Biochemist: The surface this nanobody covers is a mostly helical face of an HPt domain-containing protein from Paenibacillus.

The target sequence is MVDISREQRMQAIIVKARRMFLQDALEREAVLRADMVLWNRQQLSNQQIGEHMYLYVHTLKGVAQTVGCDQVHQLSEAADSYSILHQNDWTEEVIQELRQYLDQLHIELQRELGHAEAL

The starting binder is EVQLVESGGGLVQPGRSLTLSCAASGFTVSINAVGWYRQAPGKQRELVALIISRYGVSADSVKGRFTISRDNAKNSIYLQMNSLRPEDTALYYCAKVRFGSDSPGTIKVDYWGQGTQVTVSS

Backbone model:
């Protein structure tokens, strides 16, 4: 005999946790975007912004797979691999490439959050 | 090898507190989802708390009494249980979990711990 109330209670936890992850990812991205403005104004070094970008995508990669956000996971995995390849040599070109990954991630995060909030 | 080792269970009186610990090895708790489940006698296992990213979420049945947390340096997850009641009596499991991609709101358990018994009786 299936306990529908138990399944509904478990599902509510899962849905809430996924929504909180997506909201948190967008909030952290906004902070990173503010740091990118400081970098454009030469108030952050390439090393500083590169490390901030790396930490963001590395964390996103680990959690996105866990919460079943496949496109976010694939994009963040690519950005993570790119970051690892170029860590300790953060050129402007590398940072601009990571910016392109962040732009794609933003679109996917917004799409996933739109879907989660419609439920 | 992934291992989850629970501890901290025991016999306590109603109204008292316990802290359960889950020591994880073989994966990093800060970038995975870890949950506490419980199985009361004659009942199915149920998720009571889940931690992912910087957020912990507790089930409505234990809202305000149970709090999940983690210590990244020790790679460990905790369940703080306050105001314990006899209905909290159960075998408590730590679990590494993933959300299912096939059905919205499903969860898959990748690994279970061995469980730790909590008994609340007057």
């Amino acid at each position: 005999m299936v306990d529908i109330s138990r399944e509904q209670r478990m599902q509510a936890i899962i849905v809430k946790a996924r929504r909180m992850f997506l909201q948190d990812a967008l909030e952290r991205e906004a902070v990173l975007r503010a740091d990118m403005v400081l970098w454009n104004r030469q108030q952050l070094s390439n090393q500083q912004i590169g490390e901030h970008m790396y930490l963001y995508v590395h964390t996103l990669k680990g959690v996105a797979q866990t919460v079943g956000c496949d496109q976010v996971h694939q994009l963040s995995e690519a950005a993570d691999s790119y970051s690892i390849l170029h860590q300790n040599d953060w050129t402007e070109e590398v940072i601009q490439e990571l910016r392109q990954y962040l732009d794609q991630l933003h679109i996917e995060l917004q799409r996933e959050l739109g879907h989660a909030e419609a439920l | 090898e992934v291992q989850l080792v629970e501890s901290g269970g025991g016999l306590v009186q109603p109204g008292r507190s316990l802290t359960l610990s889950c020591a994880a090895s073989g994966f990093t708790v800060s970038i995975n989802a870890v949950g506490w489940y419980r199985q009361a006698p004659g009942k199915q296992r149920e998720l009571v708390a889940l931690i992912i990213s910087r957020y912990g979420v507790s089930a409505d049945s234990v809202k305000g009494r149970f709090t999940i947390s983690r210590d990244n340096a020790k790679n460990s997850i905790y369940l703080q249980m306050n105001s314990l009641r006899p209905e909290d009596t159960a075998l408590y499991y730590c679990a590494k979990v993933r959300f299912g991609s096939d059905s919205p709101g499903t969860i898959k358990v990748d690994y279970w711990g061995q469980g730790t018994q909590v008994t609340v009786s007057s």

Structural biologist: Every structure and binding verdict here comes from computation rather than experiment. Numbering runs sequentially along each chain, without an antibody scheme.

Biochemist: Binder I52 in CDR2 rests against target V63 and V67, while G105 in CDR3 grazes target Q11, I14 and V15. Does the nanobody bind better with I52->V/G105->P?

Structural biologist: Yes, far better in the prediction, and this candidate becomes the parent sequence. V52 makes only light contact, while P105 lies against target I14, V15 and R18. Proline may stiffen the loop and cover hydrophobic surface, but neither change is tested alone.

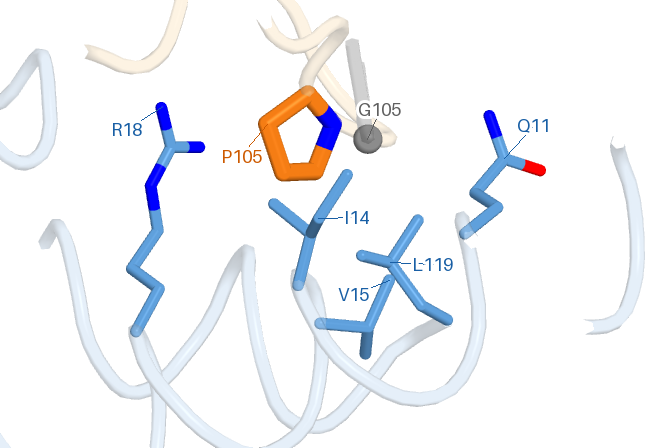
G105->P, with the old side chain gray, the new one orange, and target Q11, I14, V15, R18 and L119 blue. Only one of the repeated predictions is pictured each time, with dashes for its possible hydrogen bonds; the text goes by what most predictions agree on, which may be fewer bonds.

Biochemist: Binder S58 in CDR2 just brushes target I13. Does S58->Y enhance affinity over the parent sequence?

Structural biologist: No, predicted affinity is comparable, so serine stays. Tyrosine also only brushes I13, suggesting that its ring finds little to cover.

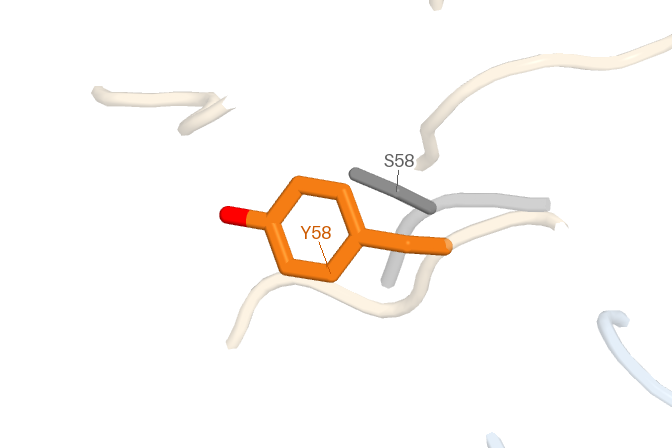
S58->Y, with no target residue close enough to draw.

Biochemist: Binder I31 in CDR1 sits against target G62. Briefly, I31->N and binding?

Structural biologist: Essentially no predicted effect, and the parent sequence stands. Asparagine skims target G62, V63 and T66, so the isoleucine contact seems dispensable.

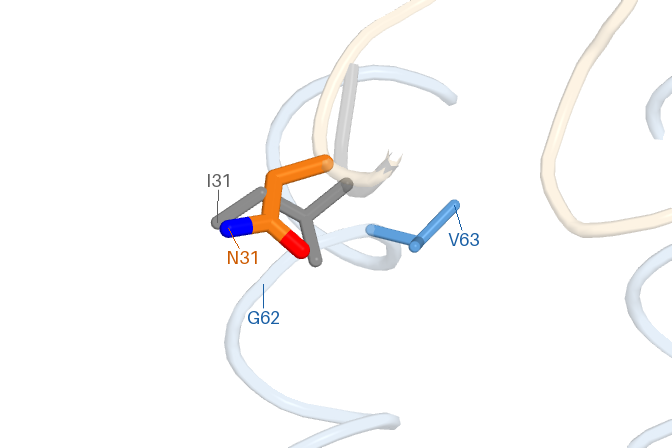
I31->N beside target G62 and V63.

Biochemist: In CDR3, the G100 backbone hydrogen-bonds to target R18, and S103 grazes target H115 and L119. Does G100->H/S103->I make a better binder?

Structural biologist: No, it is predicted to be about the same, and neither change is kept. H100 has no stable contact, and I103 hardly reaches target L119. Binder D102 also loses its bond to R18, though new packing by binder I31, L50 and S53 may compensate.

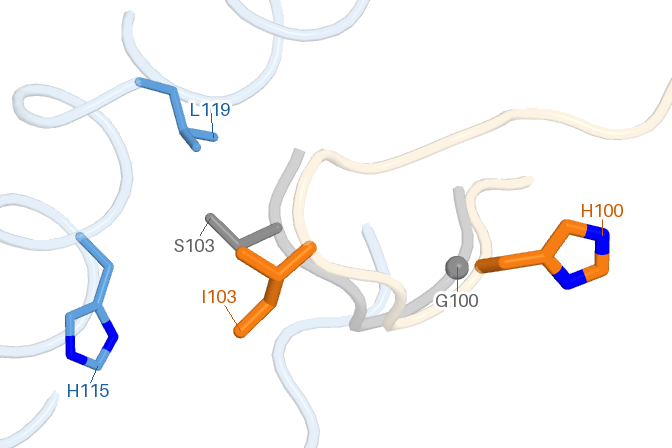
G100->H/S103->I with target H115 and L119.

Biochemist: Binder I31 meets target G62. In CDR3, F99 covers target I14, A17, R18 and V67 and pairs backbones with T66, while the binder's D102 backbone bonds to target R18. How does I31->N/F99->I/D102->G change binding?

Structural biologist: It boosts predicted binding, and all three enter the parent sequence. N31 brushes target T66, I99 keeps target I14 and V67, and G102 retains the backbone bond. Isoleucine may suit that hydrophobic patch, and glycine may ease the loop's turn. I31->N alone is neutral, which points toward the CDR3 pair without separating them.

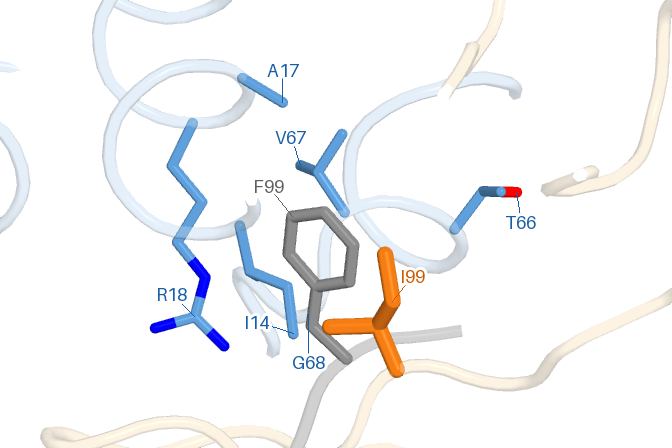
F99->I among target I14, A17, R18, T66, V67 and G68.

Biochemist: Binder V52 touches target T66 and V67. Nearby Y55 covers target M20, F21 and V63 and hydrogen-bonds to D24, and binder G100 bonds to target R18. Is binding better with V52->Y/Y55->N/G100->S?

Structural biologist: No, it is predicted to be far worse, and the candidate is dropped. Y52 bonds to the target backbone at A17 and R18, but N55 keeps only target M20, and S100 loses the R18 bond. Crowding at 52 or losing the ring at 55 could outweigh the gains.

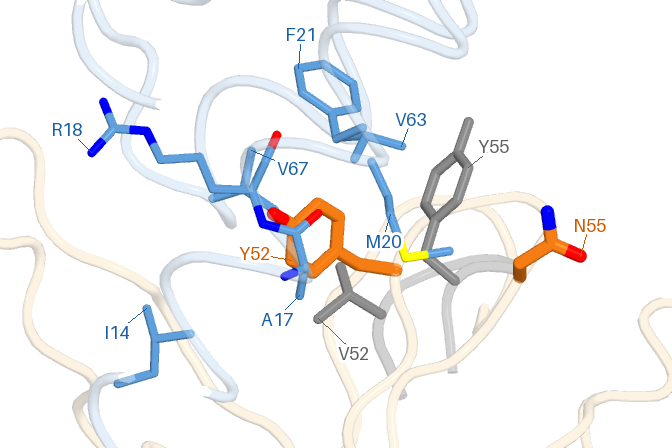
V52->Y/Y55->N with target I14, A17, R18, M20, F21, V63 and V67.

Biochemist: Binder P105 now lies on target Q11, I14 and V15. Does the P105->Y variant show enhanced affinity?

Structural biologist: No, computed affinity is diminished, so proline stays. Tyrosine covers target I14, V15 and R18 and makes hydrogen bonds to Q11 and R18, but binder V52, S53 and Y55 each lose packing. A bulkier residue without proline's constraint may shift how the nanobody sits.

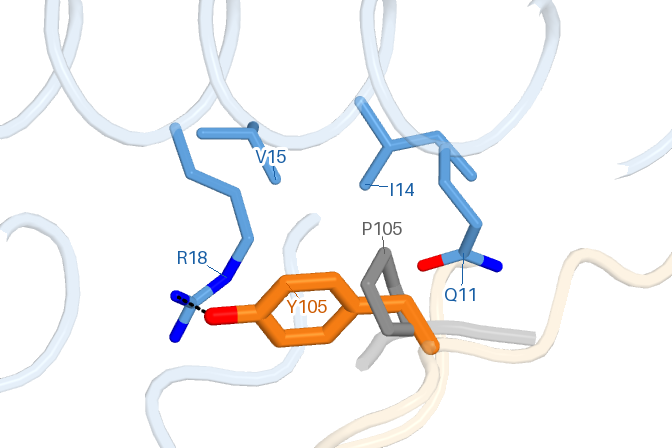
P105->Y beside target Q11, I14, V15 and R18.

Biochemist: Binder S58 grazes target I13, and binder I99 nestles against target I14 and V67. Does S58->Y/I99->L make this a better binder?

Structural biologist: No, a far worse one by prediction, and it is set aside. Y58 still grazes I13. L99 keeps both partners and adds a backbone bond to target T66, but binder L50 loses target I13 and I14. Since S58->Y is neutral on an earlier parent sequence, leucine's different branching is the likelier cause.

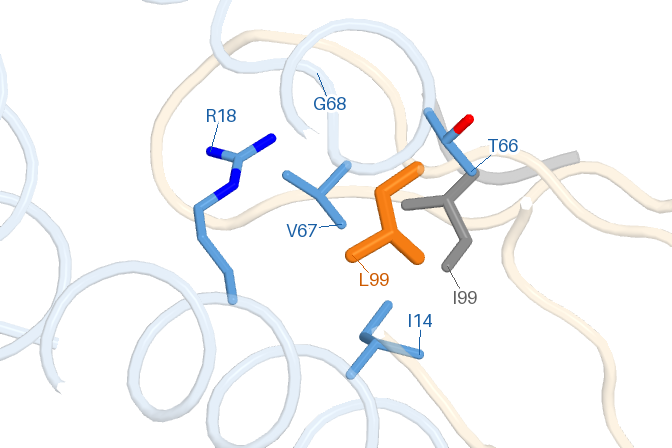
I99->L with target I14, R18, T66, V67 and G68.

Biochemist: In CDR2, V52 meets target T66 and V67, and V57 meets target I13, K16 and A17. Binder S103 skims target H115 and L119. Briefly, V52->L/V57->I/S103->G and binding?

Structural biologist: It greatly impairs modelled binding, so none is kept. L52 contacts target A17, V63 and V67, I57 adds target M20, and G103 makes no lasting contact. Binder L50 and Y55 lose some packing, so the extra bulk may displace CDR2, though a looser CDR3 could also contribute.

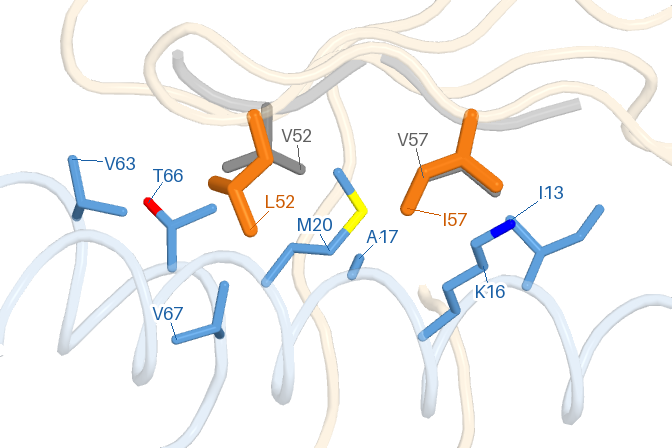
V52->L/V57->I among target I13, K16, A17, M20, V63, T66 and V67.

Biochemist: Binder N32 in CDR1 lightly touches target T66. How does N32->S change binding?

Structural biologist: It leaves predicted binding about as is, and asparagine stays. Serine touches T66 just as lightly, suggesting a peripheral position.

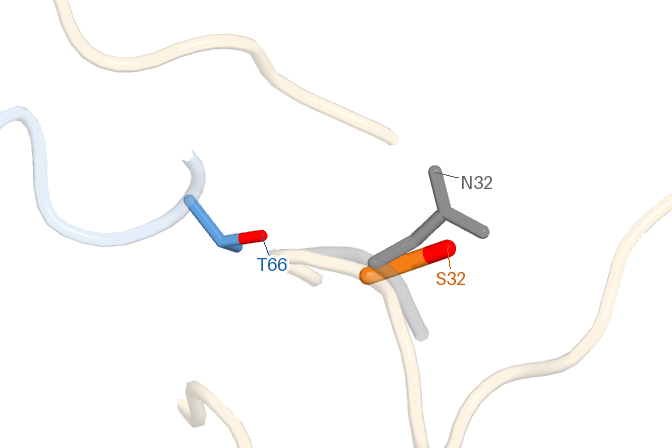
N32->S beside target T66.

Biochemist: In CDR2, G56 brushes target M20, and S58 brushes target I13. Does the nanobody bind better with G56->R/S58->I?

Structural biologist: No, about the same in the prediction, so the parent sequence holds. R56 only grazes M20, and I58 has no steady partner. Both side chains probably lie mostly outside the interface.

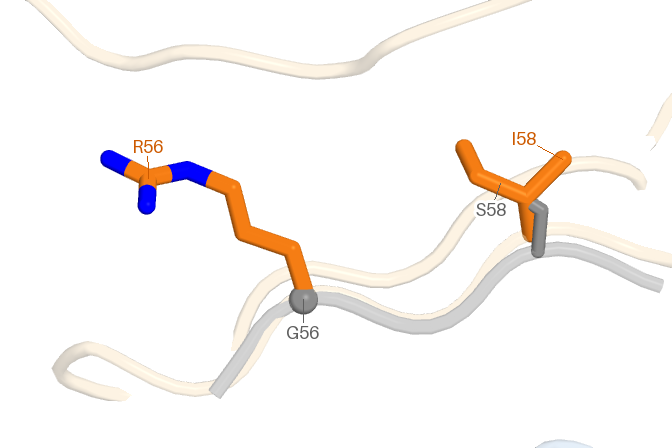
G56->R/S58->I, with no target residue near enough to show.

Biochemist: Binder V57 rests on target I13, K16 and A17. In CDR3, S101 hydrogen-bonds to target D70, and the G102 backbone to target R18. Does V57->E/S101->K/G102->S enhance affinity?

Structural biologist: No, expected affinity is sharply diminished, and these changes are discarded. E57 forms a salt bridge with target K16, and K101 with target D70. However, E57 loses target A17, S102 loses target R18, and binder E46 loses its bridge to target R9. The new charge pairs may not repay those losses and the cost of putting glutamate on a hydrophobic patch.

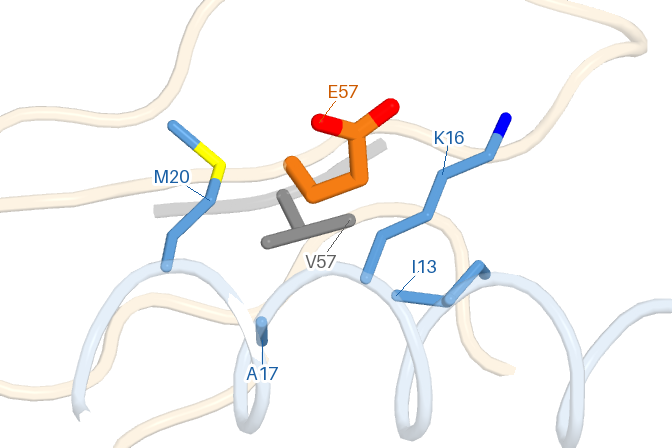
V57->E with target I13, K16, A17 and M20.

Biochemist: Binder V57 has those same partners, I99 meets target I14 and V67, and S103 skims target H115 and L119. Does V57->T/I99->L/S103->G make a better binder?

Structural biologist: No, the model gives a far worse one, and the parent sequence stays. T57 and L99 keep those neighbors, G103 has no stable contact, and binder Y55 loses target F21. Leucine is again suspect, but added polarity at 57 or flexibility at 103 could also matter.

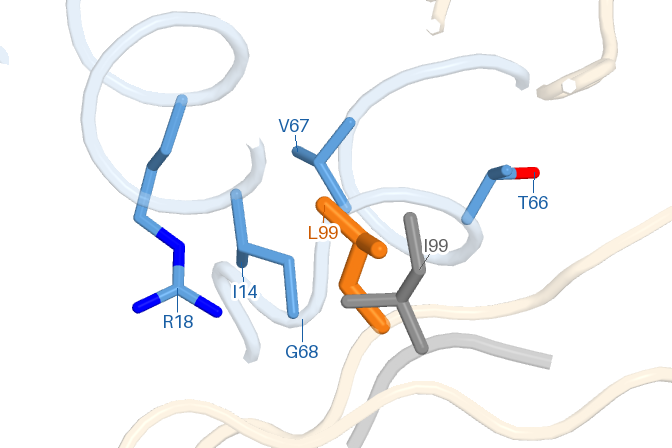
I99->L amid target I14, R18, T66, V67 and G68.

Biochemist: Binder S103 still only skims target H115 and L119. How does S103->Y change binding?

Structural biologist: It boosts predicted binding and joins the parent sequence. Tyrosine lies against target V15, R18, H115, A116 and L119 and hydrogen-bonds to E112. Its ring probably fills space that serine leaves open, while its hydroxyl can reach the acidic side chain.

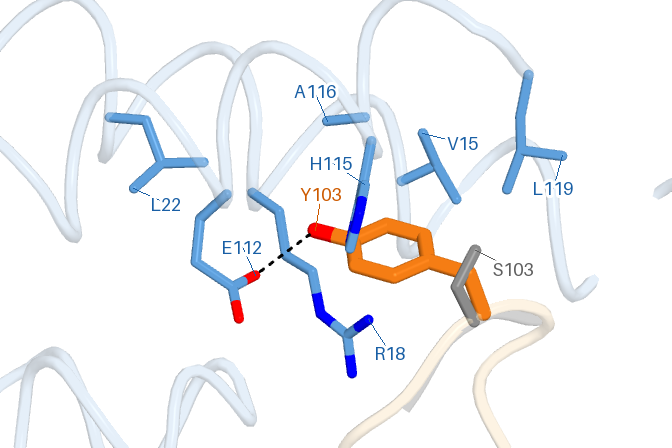
S103->Y among target V15, R18, L22, E112, H115, A116 and L119.

Biochemist: Binder A59 in CDR2 sits against target I13. Is binding better with A59->W?

Structural biologist: No, it is computed to be far worse, so alanine stays. Tryptophan spreads over target R6, R9, M10 and I13, but binder framework residues Q44 and R45 lose their hydrogen bonds to R6. Although binder E46 gains a salt bridge there, the large ring probably disturbs the framework's fit.

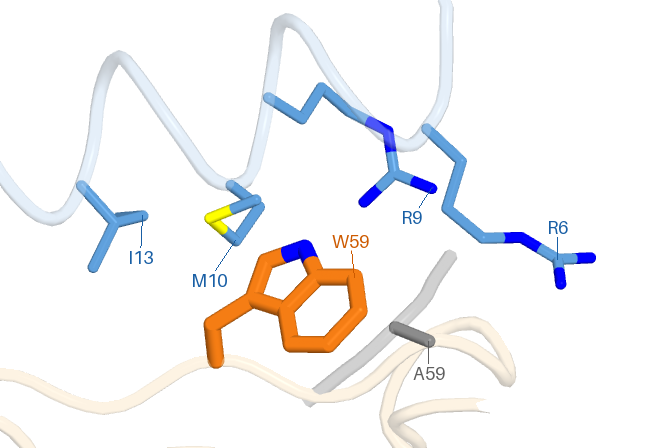
A59->W, with the old binder laid onto the new pose, beside target R6, R9, M10 and I13.

Biochemist: Which candidate is best overall?

Structural biologist: The one carrying I31->N/I52->V/F99->I/D102->G/S103->Y/G105->P. It is predicted to bind far better than the start, with a confidently modelled interface.

Its sequence is EVQLVESGGGLVQPGRSLTLSCAASGFTVSNNAVGWYRQAPGKQRELVALIVSRYGVSADSVKGRFTISRDNAKNSIYLQMNSLRPEDTALYYCAKVRIGSGYPPTIKVDYWGQGTQVTVSS

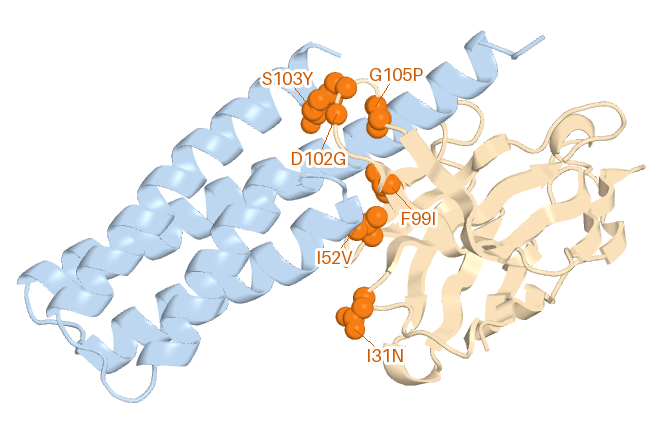
The final complex, with the target pale blue, the binder pale orange, and side chains that differ from the start as orange spheres.

Biochemist: What does this target want from a binder?

Structural biologist: The predictions favor hydrophobic side chains of modest size at binder L47, L50, V52, V57, A59, I99, P105 and I107, covering target M10, I13, I14, V15, A17 and V67. Tyrosine suits binder positions 55 and 103, combining ring packing with hydrogen bonds to target D24 and E112, respectively. Polar contacts complete the site: binder Q44, R45 and E46 with target R6 and R9, binder R54 with target D24, binder S101 with target D70, and the glycine backbones at 100 and 102 with target R18.

Binder positions 31, 32, 56 and 58 seem tolerant but offer little. The predictions disfavor tryptophan at 59, tyrosine at 105 and probably leucine at 99. Enlarging V52 or replacing Y55 or V57 also looks risky, though that evidence comes only from combined changes. They favor preserving the existing packing over adding a hydrogen bond or salt bridge at its expense.